The target is the cytochrome c subunit of 4-cresol dehydrogenase [hydroxylating] from Pseudomonas putida.

Target sequence: DSQWGSGKNLYDKVCGHCHKPEVGVGPVLEGRGLPEAYIKDIVRNGFRAMPAFPASYVDDESLTQVAEYLSSLPAPAAQP

Starting minibinder sequence: NELYDEALEMVKKGGSKHEHGYISKKTAKRMVRRMLKAFKNESIMVSIKRRLLRLIDNTDDPELIERIKQIMIYAIVIYSLRNQ

Predicted complex (target, then binder):
């Protein structure tokens, strides 16, 4: 069992508060084919304005699931 | 506010130092409002939103504004973890 239960739930409850296009604070993540290892690296170490998240907040299995979930979604139709 | 204090401690331990770009007070307040919109019915998160907006109004220090953003991010994940 993963800490967040599914990639969709982790995205909806945590990542999306910055990364959903309607929020517009973080870069859009869906449909970009971001590799699982890249996602785990950024989440664990932080990058620019995105702070690091320890495993107690987001476990590795949930990150695997969110990477799969994001890759399953279509890319946004257009970018500004 | 216990949640705010926990988020602040995480900023001290884990914030990325790569991003030191200046953002305006107007931009910072927009980010706070957009990111916390989903929590409008959650009193502890509304309290944190109000506190962060006041801090932004009372500072011109771009480093403090960046820390305010990080506090908000950690508060979101801590709240969501506790209230799944």
């Amino acid at each position: 069992d993963s800490q967040w239960g599914s990639g969709k739930n982790l995205y909806d409850k945590v990542c999306g508060h910055c990364h959903k296009p309607e929020v517009g604070v973080g870069p859009v993540l869906e449909g970009r084919g971001l590799p699982e290892a890249y996602i785990k690296d950024i989440v664990r170490n932080g990058f620019r304005a995105m702070p690091a998240f320890p495993a107690s907040y987001v476990d590795d299995e949930s990150l695997t699931q969110v990477a799969e979930y994001l890759s399953s979604l279509p890319a946004p139709a257009a970018q500004p | 506010n216990e949640l705010y204090d926990e988020a602040l401690e995480m900023v001290k331990k884990g914030g990325s130092k790569h991003e030191h770009g200046y953002i305006s007070k107007k931009t910072a307040k927009r980010m706070v409002r957009r990111m916390l919109k989903a929590f409008k019915n959650e009193s502890i998160m509304v309290s944190i939103k109000r506190r962060l907006l006041r801090l932004i109004d009372n500072t011109d220090d771009p480093e403090l504004i960046e820390r305010i953003k990080q506090i908000m991010i950690y508060a979101i994940v801590i709240y969501s973890l506790r209230n799944q």

All structures and outcomes here are computed rather than measured, with each design judged by its predicted interface.

## Step 1: K69Y

K69Y is predicted to improve binding over the starting design and is kept. On the binder's fourth helix, lysine only grazes target A49, whereas tyrosine rests against it. Alanine offers just a methyl group, which a ring probably covers better than a flexible, charged chain does.

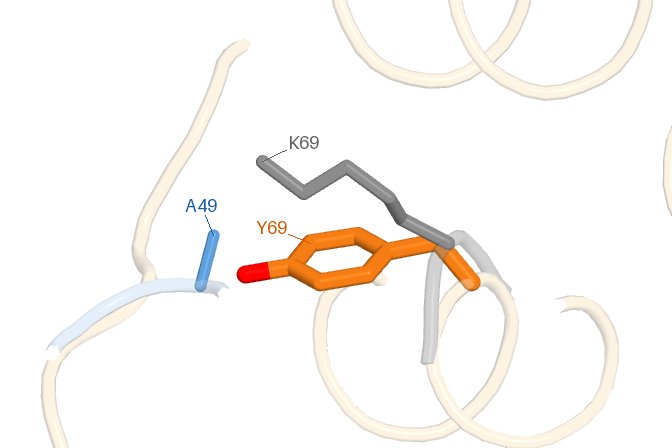
K69Y beside target A49, with the old side chain in gray, the new one in orange and the target in blue. Here and below, any dashes link polar atoms that lie close in one sampled model; only those that persist from model to model count as bonds in the text.

## Step 2: L81W

L81W comes out behind the best design so far in the prediction, so leucine stays. Near the end of the fourth helix, both side chains lie against target Q3, W4 and Y57. Elsewhere some contacts form, but binder Y74 leaves target Y57 and binder S80 leaves target W4. Tryptophan's bulk may disturb its neighbours without reaching any new partner.

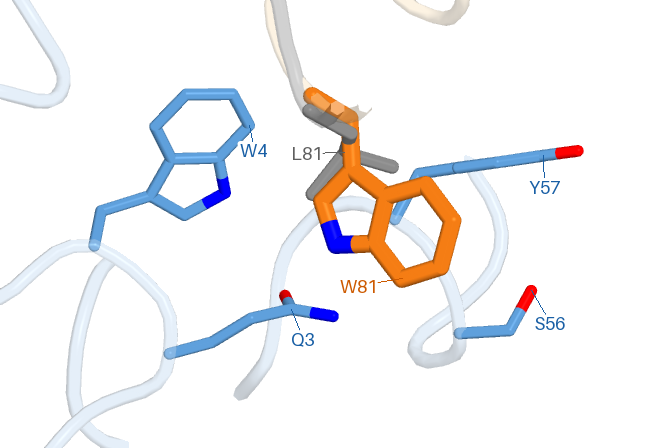
L81W with target Q3, W4, S56 and Y57.

## Step 3: R34T

R34T leaves predicted binding about the same and is not adopted. Arginine, on the binder's second helix, lies across target V23 and V25 and hydrogen-bonds to the V23 backbone. The shorter threonine hardly reaches V23. New contacts elsewhere, including a hydrogen bond from binder H20 to target R48, may offset the loss.

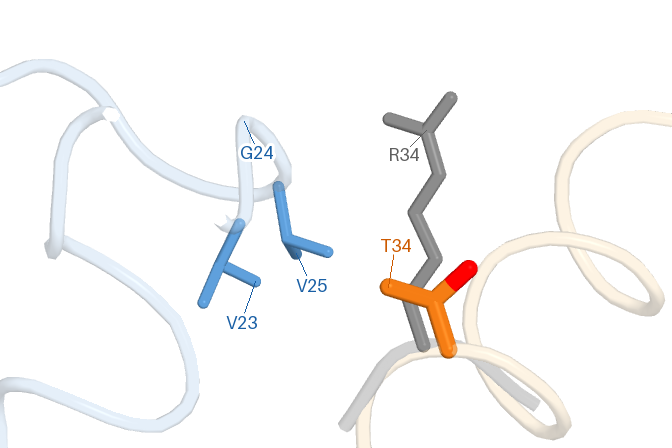
R34T beside target V23, G24 and V25.

## Step 4: A38T

With A38T, the prediction is essentially level, and alanine stays. This binder loop position goes from brushing target H17 to hydrogen-bonding with it. A polar group must give up water to make such a bond, which may explain why there is no net gain.

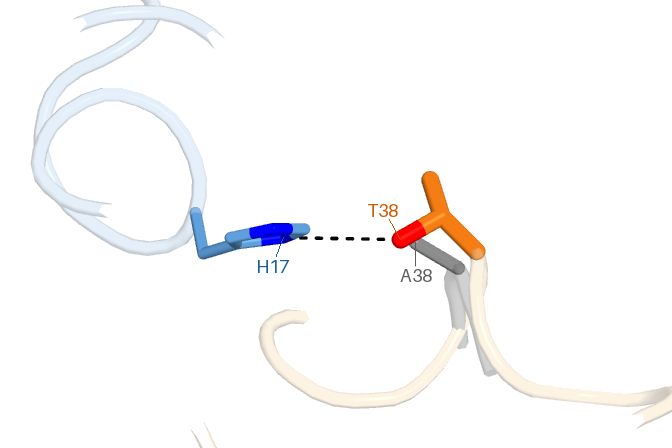
A38T next to target H17.

## Step 5: R34I

R34I is predicted to impair binding and is dropped. Isoleucine still touches target V23, but loses the backbone hydrogen bond there and the contact with target V25. Threonine gives up even more at this position without a penalty, so these losses alone do not explain the result.

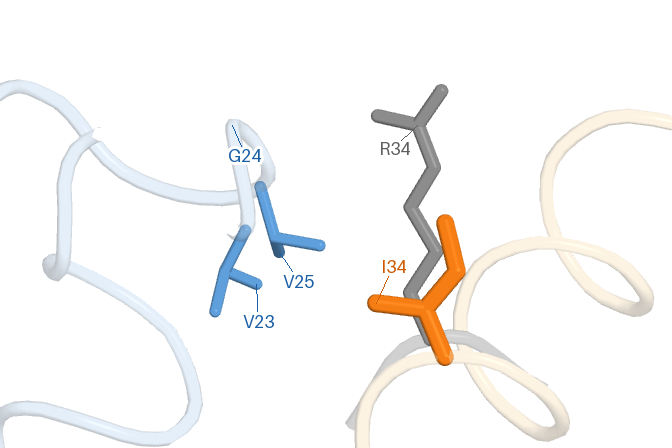
R34I with target V23, G24 and V25.

## Step 6: L81F

L81F comes out slightly ahead in the prediction and joins K69Y in the best design so far. Phenylalanine meets the same target residues as leucine: Q3, W4 and Y57. Nearby, binder V77 trades target Y57 for V14. A single ring plausibly suits this aromatic patch, while tryptophan's larger double ring may be harder to accommodate.

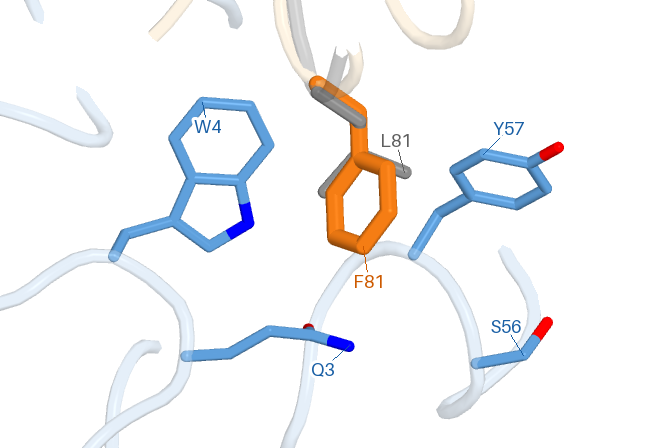
L81F among target Q3, W4, S56 and Y57.

## Step 7: Y74S

The prediction puts Y74S behind, so tyrosine remains. From the fourth helix, it covers target P51 and A52 and hydrogen-bonds to the A52 backbone. Serine only skims target P51 and F53. Both side chains carry a hydroxyl, but the ring probably supplies the reach for that bond, along with a flat face for proline to rest on.

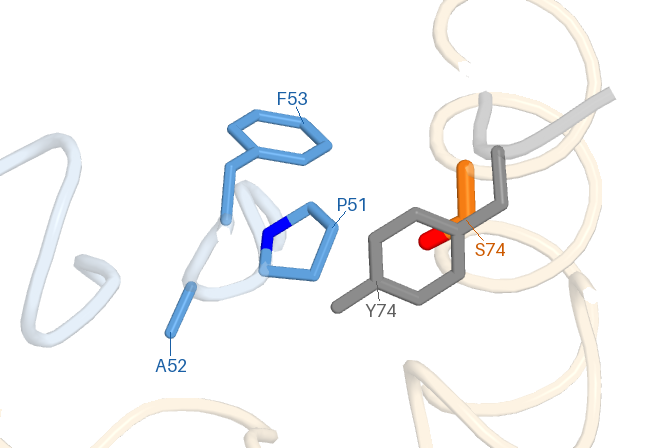
Y74S beside target P51, A52 and F53.

## Step 8: Y69Q

Y69Q makes little difference to predicted binding, and tyrosine is retained. Unlike tyrosine, which sits against target A49, glutamine has no lasting contact with the target. New hydrogen bonds to the target backbone, from binder S16 to R48 and binder R34 to G24, may compensate. It is also possible that part of the first step's gain comes simply from removing lysine.

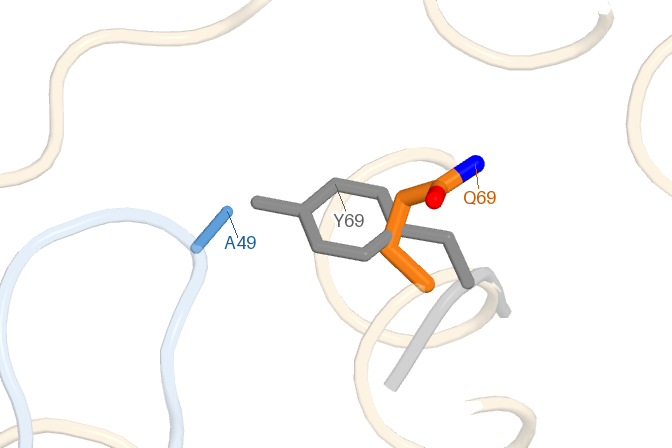
Y69Q near target A49.

## Step 9: H18Y

H18Y improves predicted binding and is carried forward with K69Y+L81F. In this binder loop, histidine touches target N45, G46 and F47. Tyrosine keeps N45 and F47, reaches target D41, and hydrogen-bonds to both D41 and N45. Binder S16 also gains a bond to the backbone of target R48. The longer, hydroxyl-tipped ring appears to suit these polar partners and may help seat the whole loop.

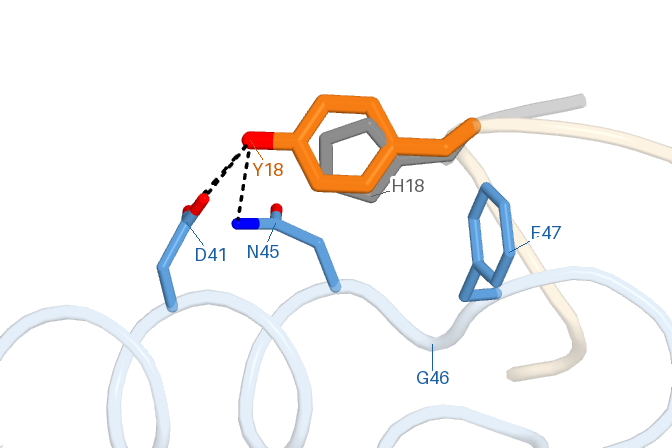
H18Y with target D41, N45, G46 and F47.

## Step 10: I73S

I73S roughly ties with the best design so far in the prediction and is set aside. Isoleucine, on the fourth helix, contacts target P51 and F53, while serine retains only P51. Gains elsewhere, such as a hydrogen bond from binder Q70 to the backbone of target R48, may balance the lost hydrophobic packing.

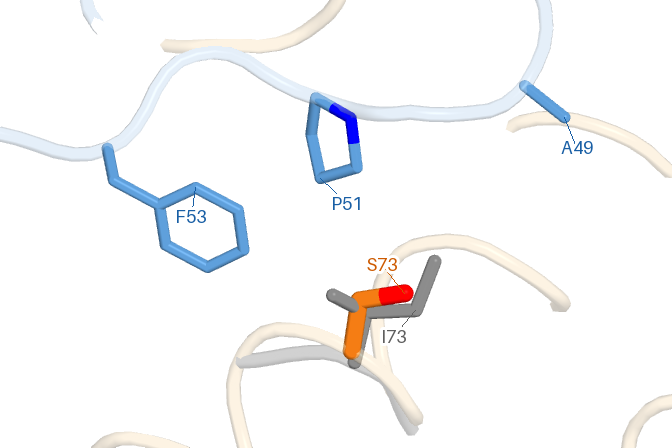
I73S beside target A49, P51 and F53.

## Step 11: E19I

E19I falls behind in the prediction and is discarded. The binder's loop glutamate lies against target F47 and R48, pairing with R48 through both a salt bridge and a hydrogen bond between backbones. Isoleucine instead touches target A49 and P51, and binder G15 loses its backbone bond to target A52. Removing the charge pair probably lets the loop shift.

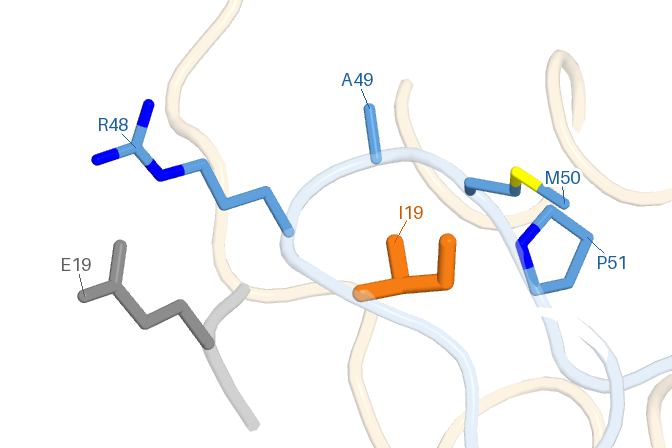
E19I, with the old binder laid onto the new pose, near target R48, A49, M50 and P51.

## Step 12: R34Y

Predicted binding holds about steady with R34Y, so arginine stays. Tyrosine still touches target V23 but gives up the bond to its backbone, hydrogen-bonding instead to the side chain and backbone of target H17. Meanwhile, binder M35 loses target C18 and V25. This looks like an exchange of contacts of similar worth.

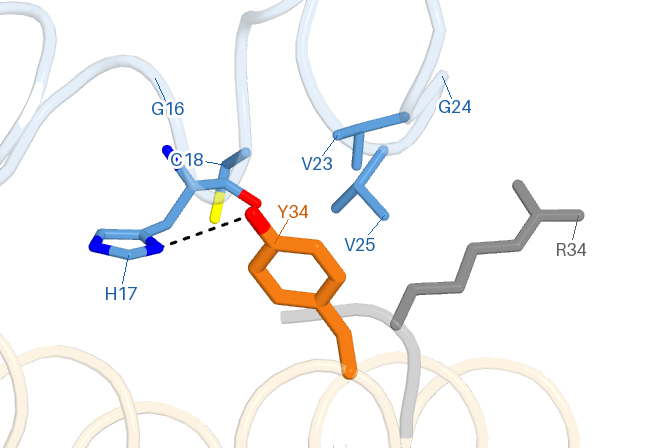
R34Y with target G16, H17, C18, V23, G24 and V25.

## Step 13: K17L

K17L impairs predicted binding and is not kept. The loop lysine rests on target N45, and their backbones share a hydrogen bond. Leucine makes no consistent target contact, and the bond between binder G15 and target A52 also disappears. Since leucine has the same backbone groups as lysine, the side chain likely matters through how it positions the loop.

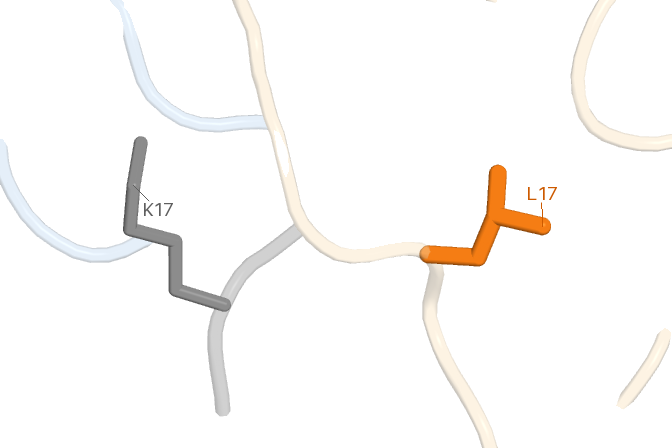
K17L, with the old binder laid onto the new pose and no target residue close enough to draw.

## Step 14: S80W

S80W comes out far behind in the prediction, and serine is retained. On the fourth helix, tryptophan preserves serine's contacts with target W4 and K13, including the bond to the K13 backbone, and adds a hydrogen bond to target H17. Those local contacts do not explain the drop. Its bulk may shift the wider interface, since binder Y18, M35 and Y74 lose their packing against target F47, V25 and A52, respectively.

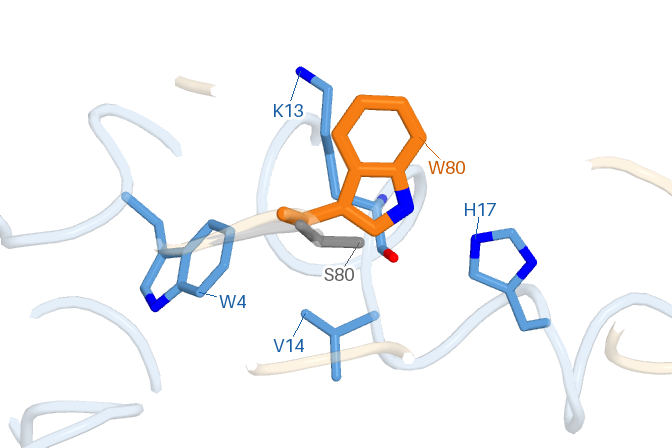
S80W among target W4, K13, V14 and H17.

## Step 15: F39Y

F39Y has no clear effect on predicted binding and is left out. Either ring at this binder loop position leans on target H17, and tyrosine adds a hydrogen bond to it. As with A38T and R34Y, bonding to this histidine brings no evident reward.

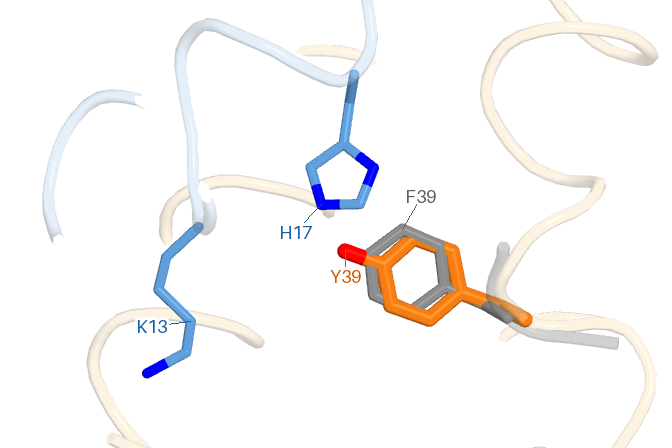
F39Y beside target K13 and H17.

## Step 16: Y69L

Y69L is predicted to improve binding and is adopted. Leucine maintains tyrosine's contact with target A49. Elsewhere, binder R34 gains a bond to the backbone of target G24, binder M35 reaches target H17, and binder Y18 trades target F47 for I42. A compact hydrophobic side chain may cover the alanine while letting the surrounding interface settle more comfortably.

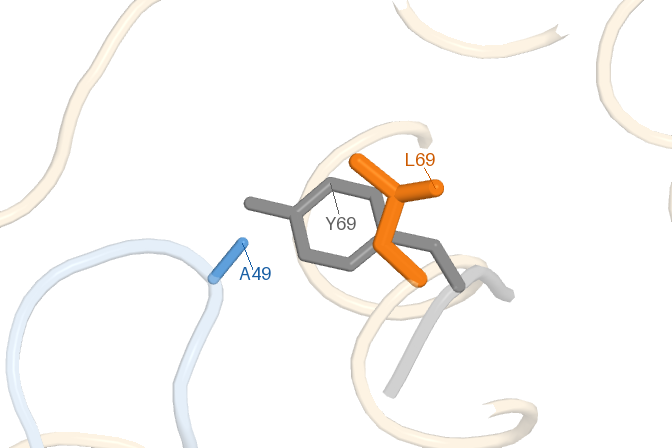
Y69L next to target A49.

## The resulting design

The best design overall carries H18Y+K69L+L81F, with position 69 reaching leucine by way of tyrosine. It comes out far ahead of the starting design in the prediction, and its interface is modelled with confidence.

Final sequence: NELYDEALEMVKKGGSKYEHGYISKKTAKRMVRRMLKAFKNESIMVSIKRRLLRLIDNTDDPELIERILQIMIYAIVIYSFRNQ

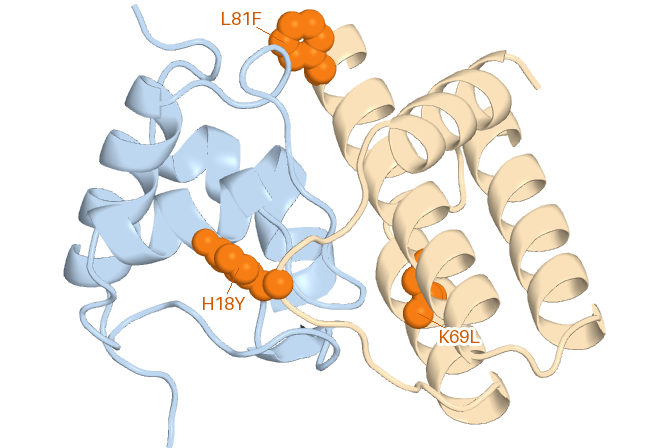
The whole final complex, with the target in pale blue, the binder in pale orange and the side chains that differ from the start as orange spheres.

## What the predictions favor

The binder's fourth helix carries much of the modelled interface. Along it, the predictions favor leucine at 69 against target A49, tyrosine at 74 against target P51 and A52, and a small serine at 80 beside target W4 and K13. Phenylalanine is slightly preferred at 81, against target W4 and Y57.

The binder loop from G15 to E19 supplies polar contacts, including backbone pairing. Here the favored residues are lysine at 17 beside target N45, tyrosine at 18 to bond with target D41 and N45, and glutamate at 19 to pair with target R48. Binder M31, R34, M35 and F39 cover the target patch around H17, V23 and V25. Position 34 tolerates threonine or tyrosine, and 73 tolerates serine, though none offers a gain.

The predictions argue against tryptophan at binder positions 80 and 81, serine at 74, isoleucine at 34, and the hydrophobic loop mutations K17L and E19I. They also give no reason to pursue extra hydrogen bonds to target H17.